The surface covered by the binder comprised two helices and their adjoining loops on the phosphocarrier protein HPr from Microbacteriaceae, a patch where hydrophobic side chains lay among polar and charged ones. The binder was a nanobody (VHH). All structures and effects on binding described here were computed, and none was measured.

Target sequence: MTRASQTVVVVNPSGLHARPATELSRLAGSLESSVQIAARGRSVNGASVLGVMSLGIGRGDEIEVTCDGPTADIDLDTLITAVESGLGESLS

Starting nanobody sequence: QVQLQESGGGLVQAGGSLRLSCAVSGIAADELVKYWYRQAPGKQRELVAIIVSENVIKYADSAKGRFTISRDNTKNTVYLQMDNLKPEDTAVYYCNARDYADTYWGQGTQVTVSS

Predicted starting complex, target first:
């Protein structure tokens, strides 16, 4: 009974280019929940770096993160925090 | 081969503290998300905490404010510091790691909190 979803704004200066897309996909693949990322009317497997990059997400774009599984709420909160923190990139 | 070993459990009086350790071999601890779970007798396993990085740490409501998850990459070990323990915290505690292909569990460490 455990699907959670939330939108978040991508803060990376070049959007979800290869480096942050890889970090997002790696995180998504290591969580207990199944993760989907949606934007521009498309939804992709969050654990697929090529899928995430295919969305063409730029700085300031919103994405919808959906987690499905027994720990969906905390996994979603984890992903949202990671995206807001820049996925390992310096934001300054 | 990936292996996780929990240690540091034991018998403690209510109000006391324990530090659990999860020793990781076969992978670097900072490369995989580390969960702590617990399972009390007759209950379903429940999440306690997640560490992704020093800036991305989350806790279940039952642990918030009392437990602290941390990581020491030089020792390849994940810790769970448990303070102000209550009898309700009595459980077997497990660490867990995942990659995109596999899930890894330790054998667990027993924590018993007496009143």
């Amino acid at each position: 009974m455990t699907r959670a979803s939330q939108t978040v704004v991508v803060v990376n200066p070049s959007g979800l280019h290869a480096r942050p897309a890889t970090e997002l996909s790696r995180l998504a693949g290591s969580l207990e929940s199944s993760v989907q990322i949606a934007a521009r009317g498309r939804s992709v497997n969050g654990a697929s770096v090529l899928g995430v990059m295919s969305l063409g997400i730029g700085r300031g774009d919103e994405i919808e993160v959906t987690c499905d599984g027994p720990t969906a709420d905390i996994d979603l909160d984890t992903l949202i925090t990671a995206v807001e923190s820049g996925l390992g990139e310096s934001l300054s | 081969q990936v292996q996780l070993q929990e240690s540091g459990g034991g018998l403690v009086q209510a109000g006391g503290s324990l530090r659990l350790s999860c020793a990781v071999s076969g992978i670097a601890a900072d490369e995989l998300v580390k969960y702590w779970y617990r399972q009390a007798p007759g209950k379903q396993r429940e999440l306690v905490a997640i560490i992704v990085s020093e800036n991305v740490i989350k806790y279940a409501d039952s642990a918030k404010g009392r437990f602290t998850i941390s990581r020491d990459n030089t020792k390849n070990t994940v810790y769970l510091q448990m303070d102000n323990l209550k009898p309700e915290d009595t459980a077997v505690y497990y660490c867990n790691a995942r990659d995109y292909a596999d899930t890894y569990w330790g054998q667990g460490t027993q924590v018993t909190v007496s009143s």

Residues are numbered sequentially along each chain, not by an antibody scheme. Initially, the binder's CDR1 and CDR3 loops met the target around the end of one helix and the following loop, from R26 to E32. CDR2 lay mainly along the other helix, from target I74 to A82. In the framework, binder Y37 hydrogen-bonded to target E32, and binder L47 rested against target T71 and I74. Each trial made one mutation in the running best, beginning with this design.

The first trial, Y35K in CDR1, was predicted to improve binding. The tyrosine had lain against target L31 and hydrogen-bonded to the backbone of E32, whereas the lysine bonded to the backbone of target S30. A flexible, positively charged side chain may suit the exposed carbonyl groups at a helix end. Y35K joined the running best.

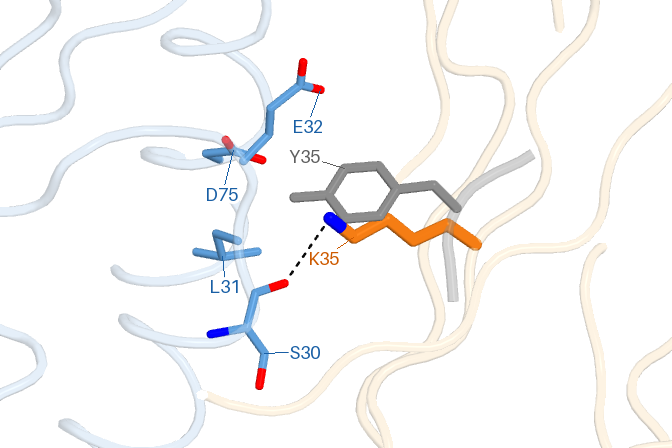
Y35K beside target S30, L31 and E32, with the old side chain in gray, the new one in orange and target residues in blue. In every panel, a dashed line is a polar contact in that particular model; a bond that most other predictions lack is treated as absent in the text.

I50V, in CDR2, came out far behind in the prediction. The isoleucine had packed against target I74, and with valine no reliable binding arrangement emerged. Since valine is only one carbon smaller, the result suggested that this hydrophobic contact depended on a close fit. I50 was retained.

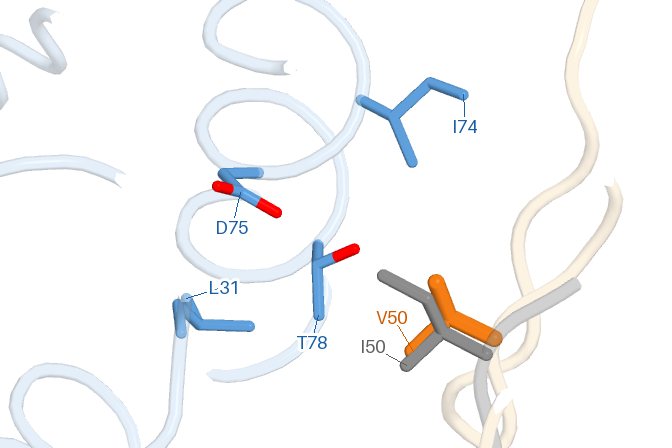
I50V with target L31, I74, D75 and T78.

V33M, in CDR1, was predicted to be neutral. Valine had touched target S30, and the longer methionine also reached L27 and L31. There was evidently room for a larger nonpolar side chain, but the wider contact brought no computed advantage, and valine stayed.

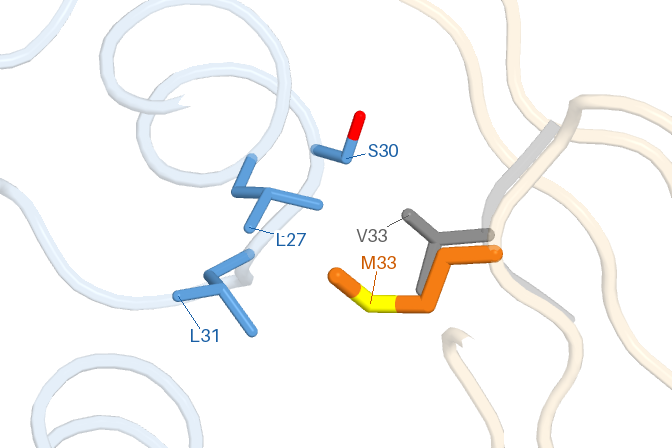
V33M with target L27, S30 and L31.

At the same position, V33E was predicted to be strongly deleterious. The complex could no longer be modelled with confidence. Replacing the valine against target S30 probably put a carboxylate near the target's L27 and L31, where shedding water would be costly. The mutation was discarded.

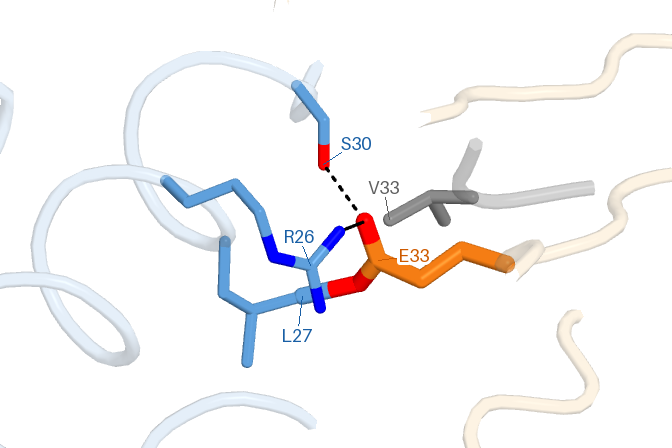
V33E with target R26, L27 and S30.

K58M, in CDR2, was predicted to impair binding severely. The lysine had stretched across target I74, D77, T78 and T81, forming a salt bridge with D77 and a hydrogen bond with T81. Methionine has similar length but can replace neither polar interaction, which may explain why no dependable pose was found. It was not adopted.

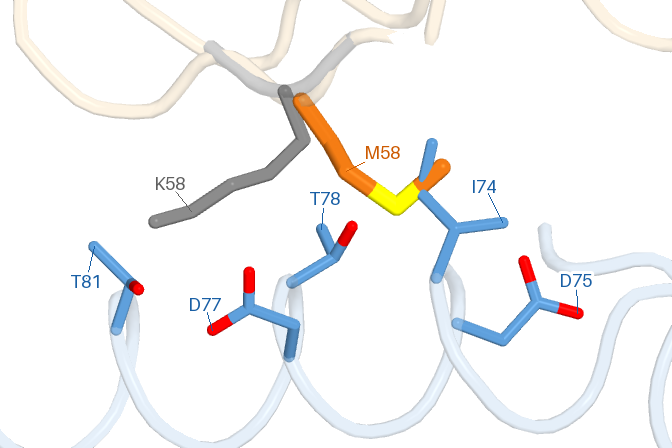
K58M laid onto the earlier design's pose, with target I74, D77, T78 and T81.

K58A came out far ahead in the prediction. Alanine also gave up the salt bridge and hydrogen bond, yet it stayed in contact with target I74, D77 and T78. The polar interactions were therefore dispensable. One reading of both trials is that a long side chain crowded this helix, a cost that lysine partly repaid through its charge and methionine could not. K58A was carried forward.

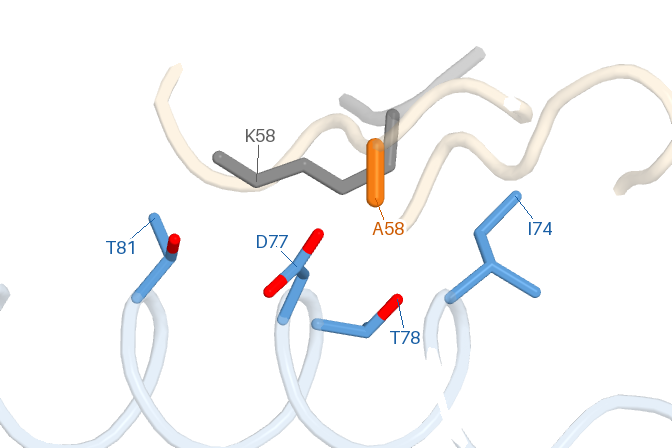
K58A with target I74, D77, T78 and T81.

The nearby CDR2 mutation V56S was predicted to be highly damaging. Valine had sat against target T81 and A82, and the serine variant yielded no trustworthy pose. A smaller, polar side chain would presumably cover the methyl groups of those residues less well. V56 remained.

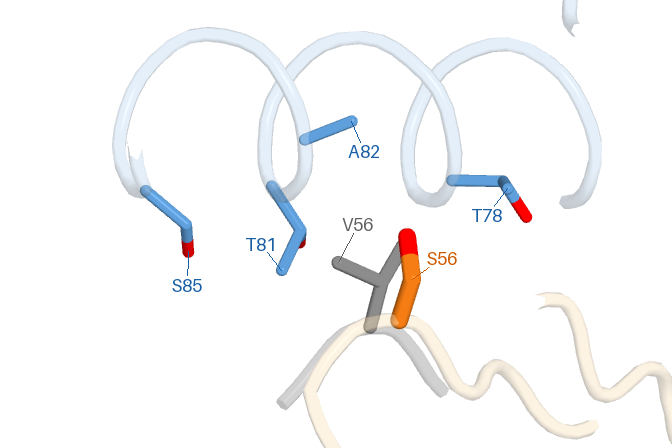
V56S with target T78, T81, A82 and S85.

A58F fell far behind the running best in the prediction. Where alanine had fitted against target I74, D77 and T78, phenylalanine left the binder without a well-defined placement. A rigid ring was probably too large to fit so close to the helix, and alanine was kept.

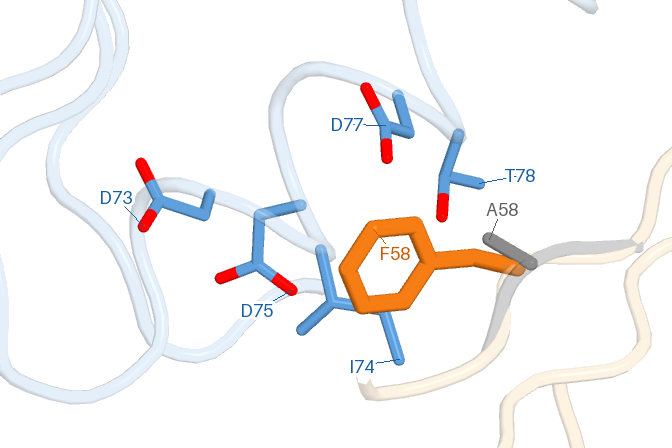
A58F laid onto the earlier design's pose, with target I74, D77 and T78.

A101D, in CDR3, was predicted to be beneficial. Neither residue made a steady contact with the target, but the interface shifted elsewhere. Binder Y100 gained a hydrogen bond to the backbone of target S25 and a backbone-to-backbone bond with G29, and binder I50 reached target T78. Binder A58 lost contact with target D77, and binder R98 lost a hydrogen bond to the backbone of target L31. The aspartate may have acted indirectly, through the conformation of CDR3. It entered the running best.

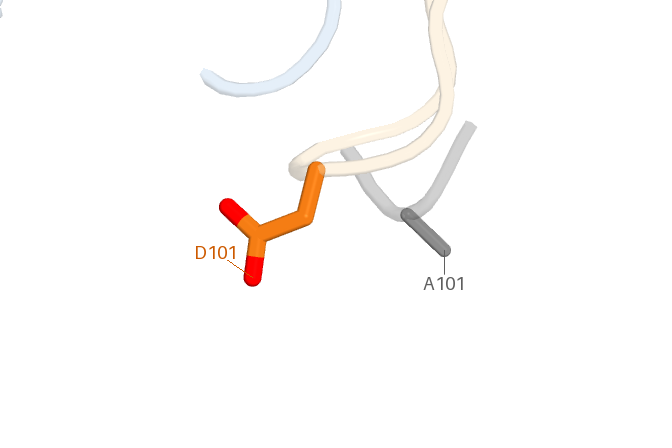
A101D, with the old binder laid onto the new pose and no target residue close enough to be drawn.

For R98L, also in CDR3, the prediction was a large impairment of binding. Leucine touched target S30 just as arginine had, but binder Y100 lost its hydrogen bonds to the backbone of target S25 and G29, along with its packing against G29. New contacts from binder Y37 to target E32 and from binder A58 to target I74 did not compensate. The arginine, which was retained, may have helped to position the loop.

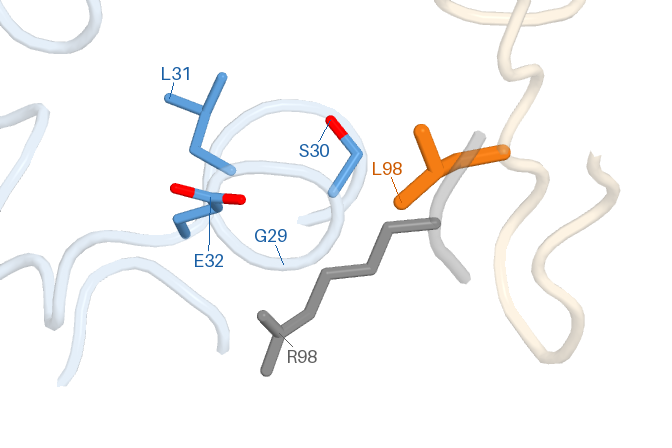
R98L with target G29, S30, L31 and E32.

The reversion K35Y was predicted to be very damaging. Tyrosine kept the hydrogen bond to the backbone of target S30 but lacked the lysine's contact with L31 in this design. Binder V33 and R98 both came away from target S30, and binder Y100 lost its backbone bond with target G29, although binder A58 and K64 gained contacts with target D77. The ring seemed to displace its neighbours from the helix end, and K35 stayed.

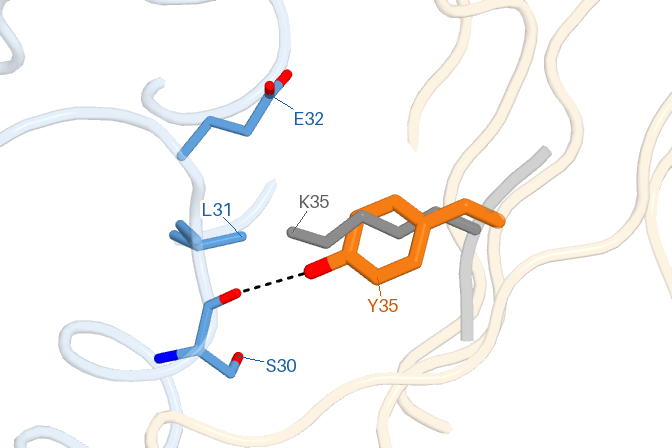
K35Y with target S30, L31 and E32.

A58Y was likewise predicted to be strongly deleterious. Alanine had been resting on target T78, and no credible pose was obtained with tyrosine. Adding a hydroxyl to the ring offered no rescue, consistent with a shortage of space. The running best was unchanged.

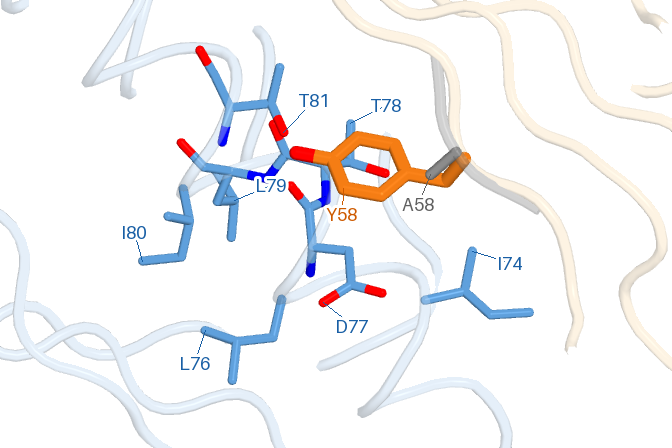
A58Y laid onto the earlier design's pose, with target I74, D77, T78 and T81.

V56Q came out far behind in the prediction. With glutamine in place of the valine against target T81 and A82, the binder's position became uncertain. A smaller and a larger polar residue had now both fared poorly, suggesting that this spot favored a compact hydrophobic group. Valine was again kept.

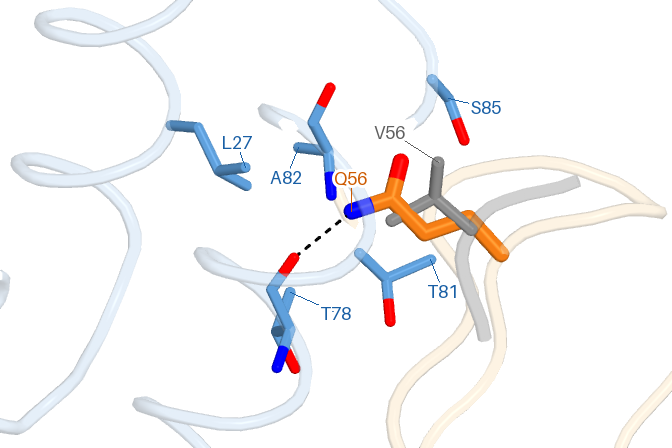
V56Q with target T78, T81, A82 and S85.

K35W was predicted to impair binding greatly. Tryptophan lay against target S30 and L31 but did not make the lysine's hydrogen bond to the S30 backbone. As with tyrosine, binder V33 and R98 lost contact with target S30, and binder Y100 lost its backbone bond with target G29. This shared pattern pointed to aromatic bulk as the likely problem, and the mutation was dropped.

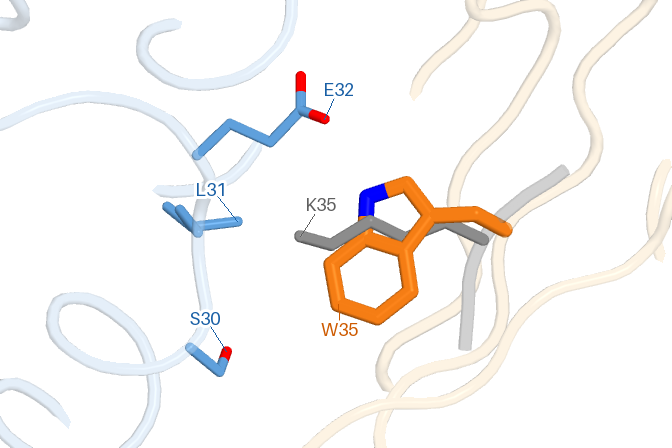
K35W with target S30, L31 and E32.

L32Y, in the binder's CDR1, was predicted to be advantageous. Neither leucine nor tyrosine touched the target consistently. Elsewhere, salt bridges formed between binder D99 and target R26 and between binder K64 and target D77. Binder Y100 gained a hydrogen bond to the backbone of target R26 while losing its backbone bond with G29. The tyrosine may have adjusted the neighbouring loops, though the contacts did not show how. L32Y was carried forward.

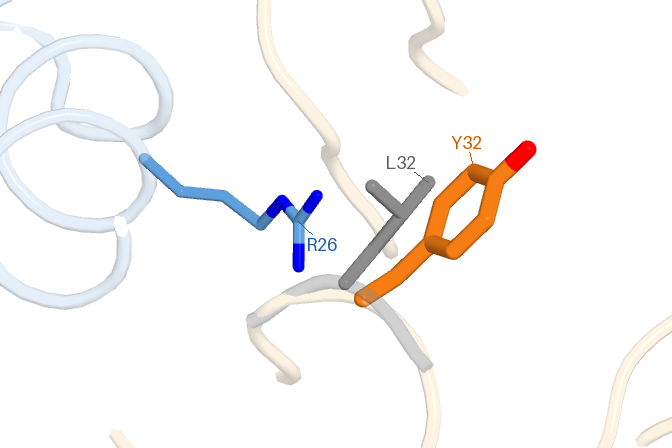
L32Y with target R26.

D99Y, in CDR3, came out level with the running best in the prediction. Tyrosine kept the packing against target R26 but gave up the aspartate's salt bridge. The backbone of binder E31 gained a hydrogen bond to target R26, and the bridge from binder K64 to target D77 disappeared. Neither salt bridge thus appeared essential, perhaps because exposed charges are also well satisfied by water. D99 was left in place.

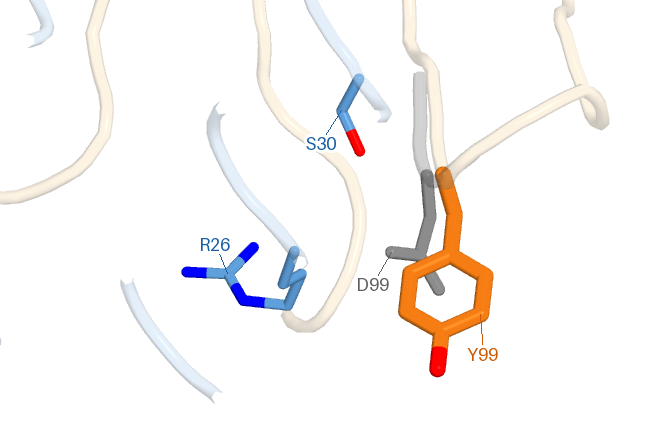
D99Y with target R26 and S30.

Y100P was predicted to be tolerated, with no clear gain or loss. The CDR3 tyrosine had hydrogen-bonded to the backbone of target S25 and R26, and to S30 through its own backbone. Proline made none of these bonds but still packed against target R26 and G29. That packing may have been sufficient, or a stiffer loop may have offset the loss. The mutation was not taken up.

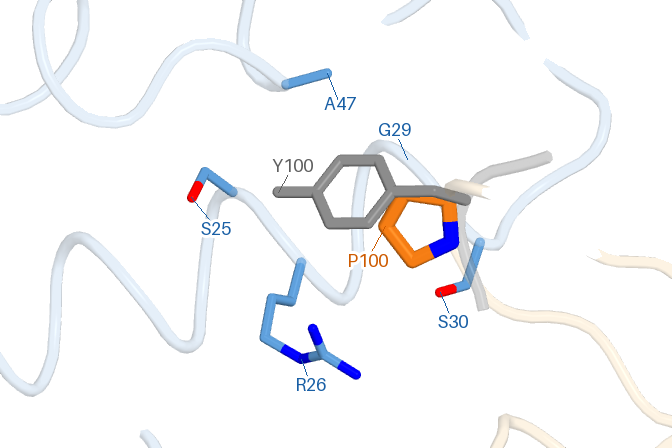
Y100P with target S25, R26, G29 and S30.

I50F was predicted to be severely damaging. Isoleucine had been nestled against target I74 and T78, and the phenylalanine variant could not be placed reliably. Together with I50V, this suggested that the CDR2 site required a particular size and shape as well as hydrophobicity. I50 was kept.

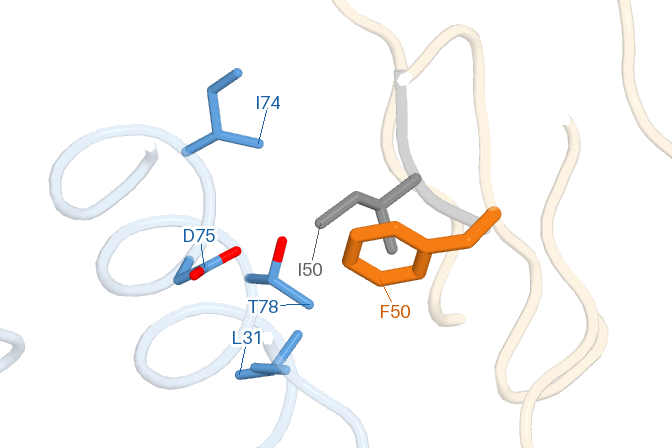
I50F with target L31, I74, D75 and T78.

The best design overall carried L32Y, Y35K, K58A and A101D. It came out far ahead of the starting nanobody in the prediction, and its interface was modelled with confidence.

Final nanobody sequence: QVQLQESGGGLVQAGGSLRLSCAVSGIAADEYVKKWYRQAPGKQRELVAIIVSENVIAYADSAKGRFTISRDNTKNTVYLQMDNLKPEDTAVYYCNARDYDDTYWGQGTQVTVSS

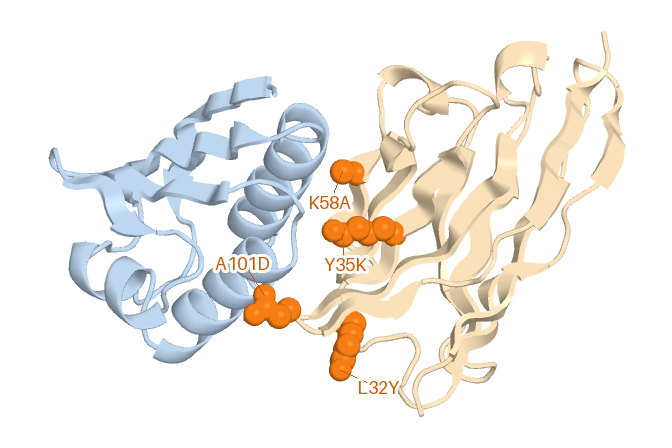
The whole final complex, with the target in pale blue, the binder in pale orange and the side chains that differ from the start as orange spheres.

Along the target helix spanning I74 to A82, the predictions favored closely fitting nonpolar residues on the binder: isoleucine at 50, valine at 56 and alanine at 58. They disfavored shrinking or enlarging I50, making position 56 polar, and placing methionine or an aromatic ring at 58, where even a salt-bridging lysine was inferior to alanine. Binder Y37, L47 and V52 also contributed contacts but were not varied.

Around target S30, the predictions favored lysine over aromatic residues at binder position 35, arginine over leucine at 98, and valine or methionine over glutamate at 33. Binder positions 99 and 100, facing target R26, each accepted a very different residue, while Y32 and D101 were favored without steady target contact. Overall, the predictions favored a snug nonpolar fit against one helix and long, basic side chains at the end of the other, with bulky rings kept out of binder positions 35, 50 and 58.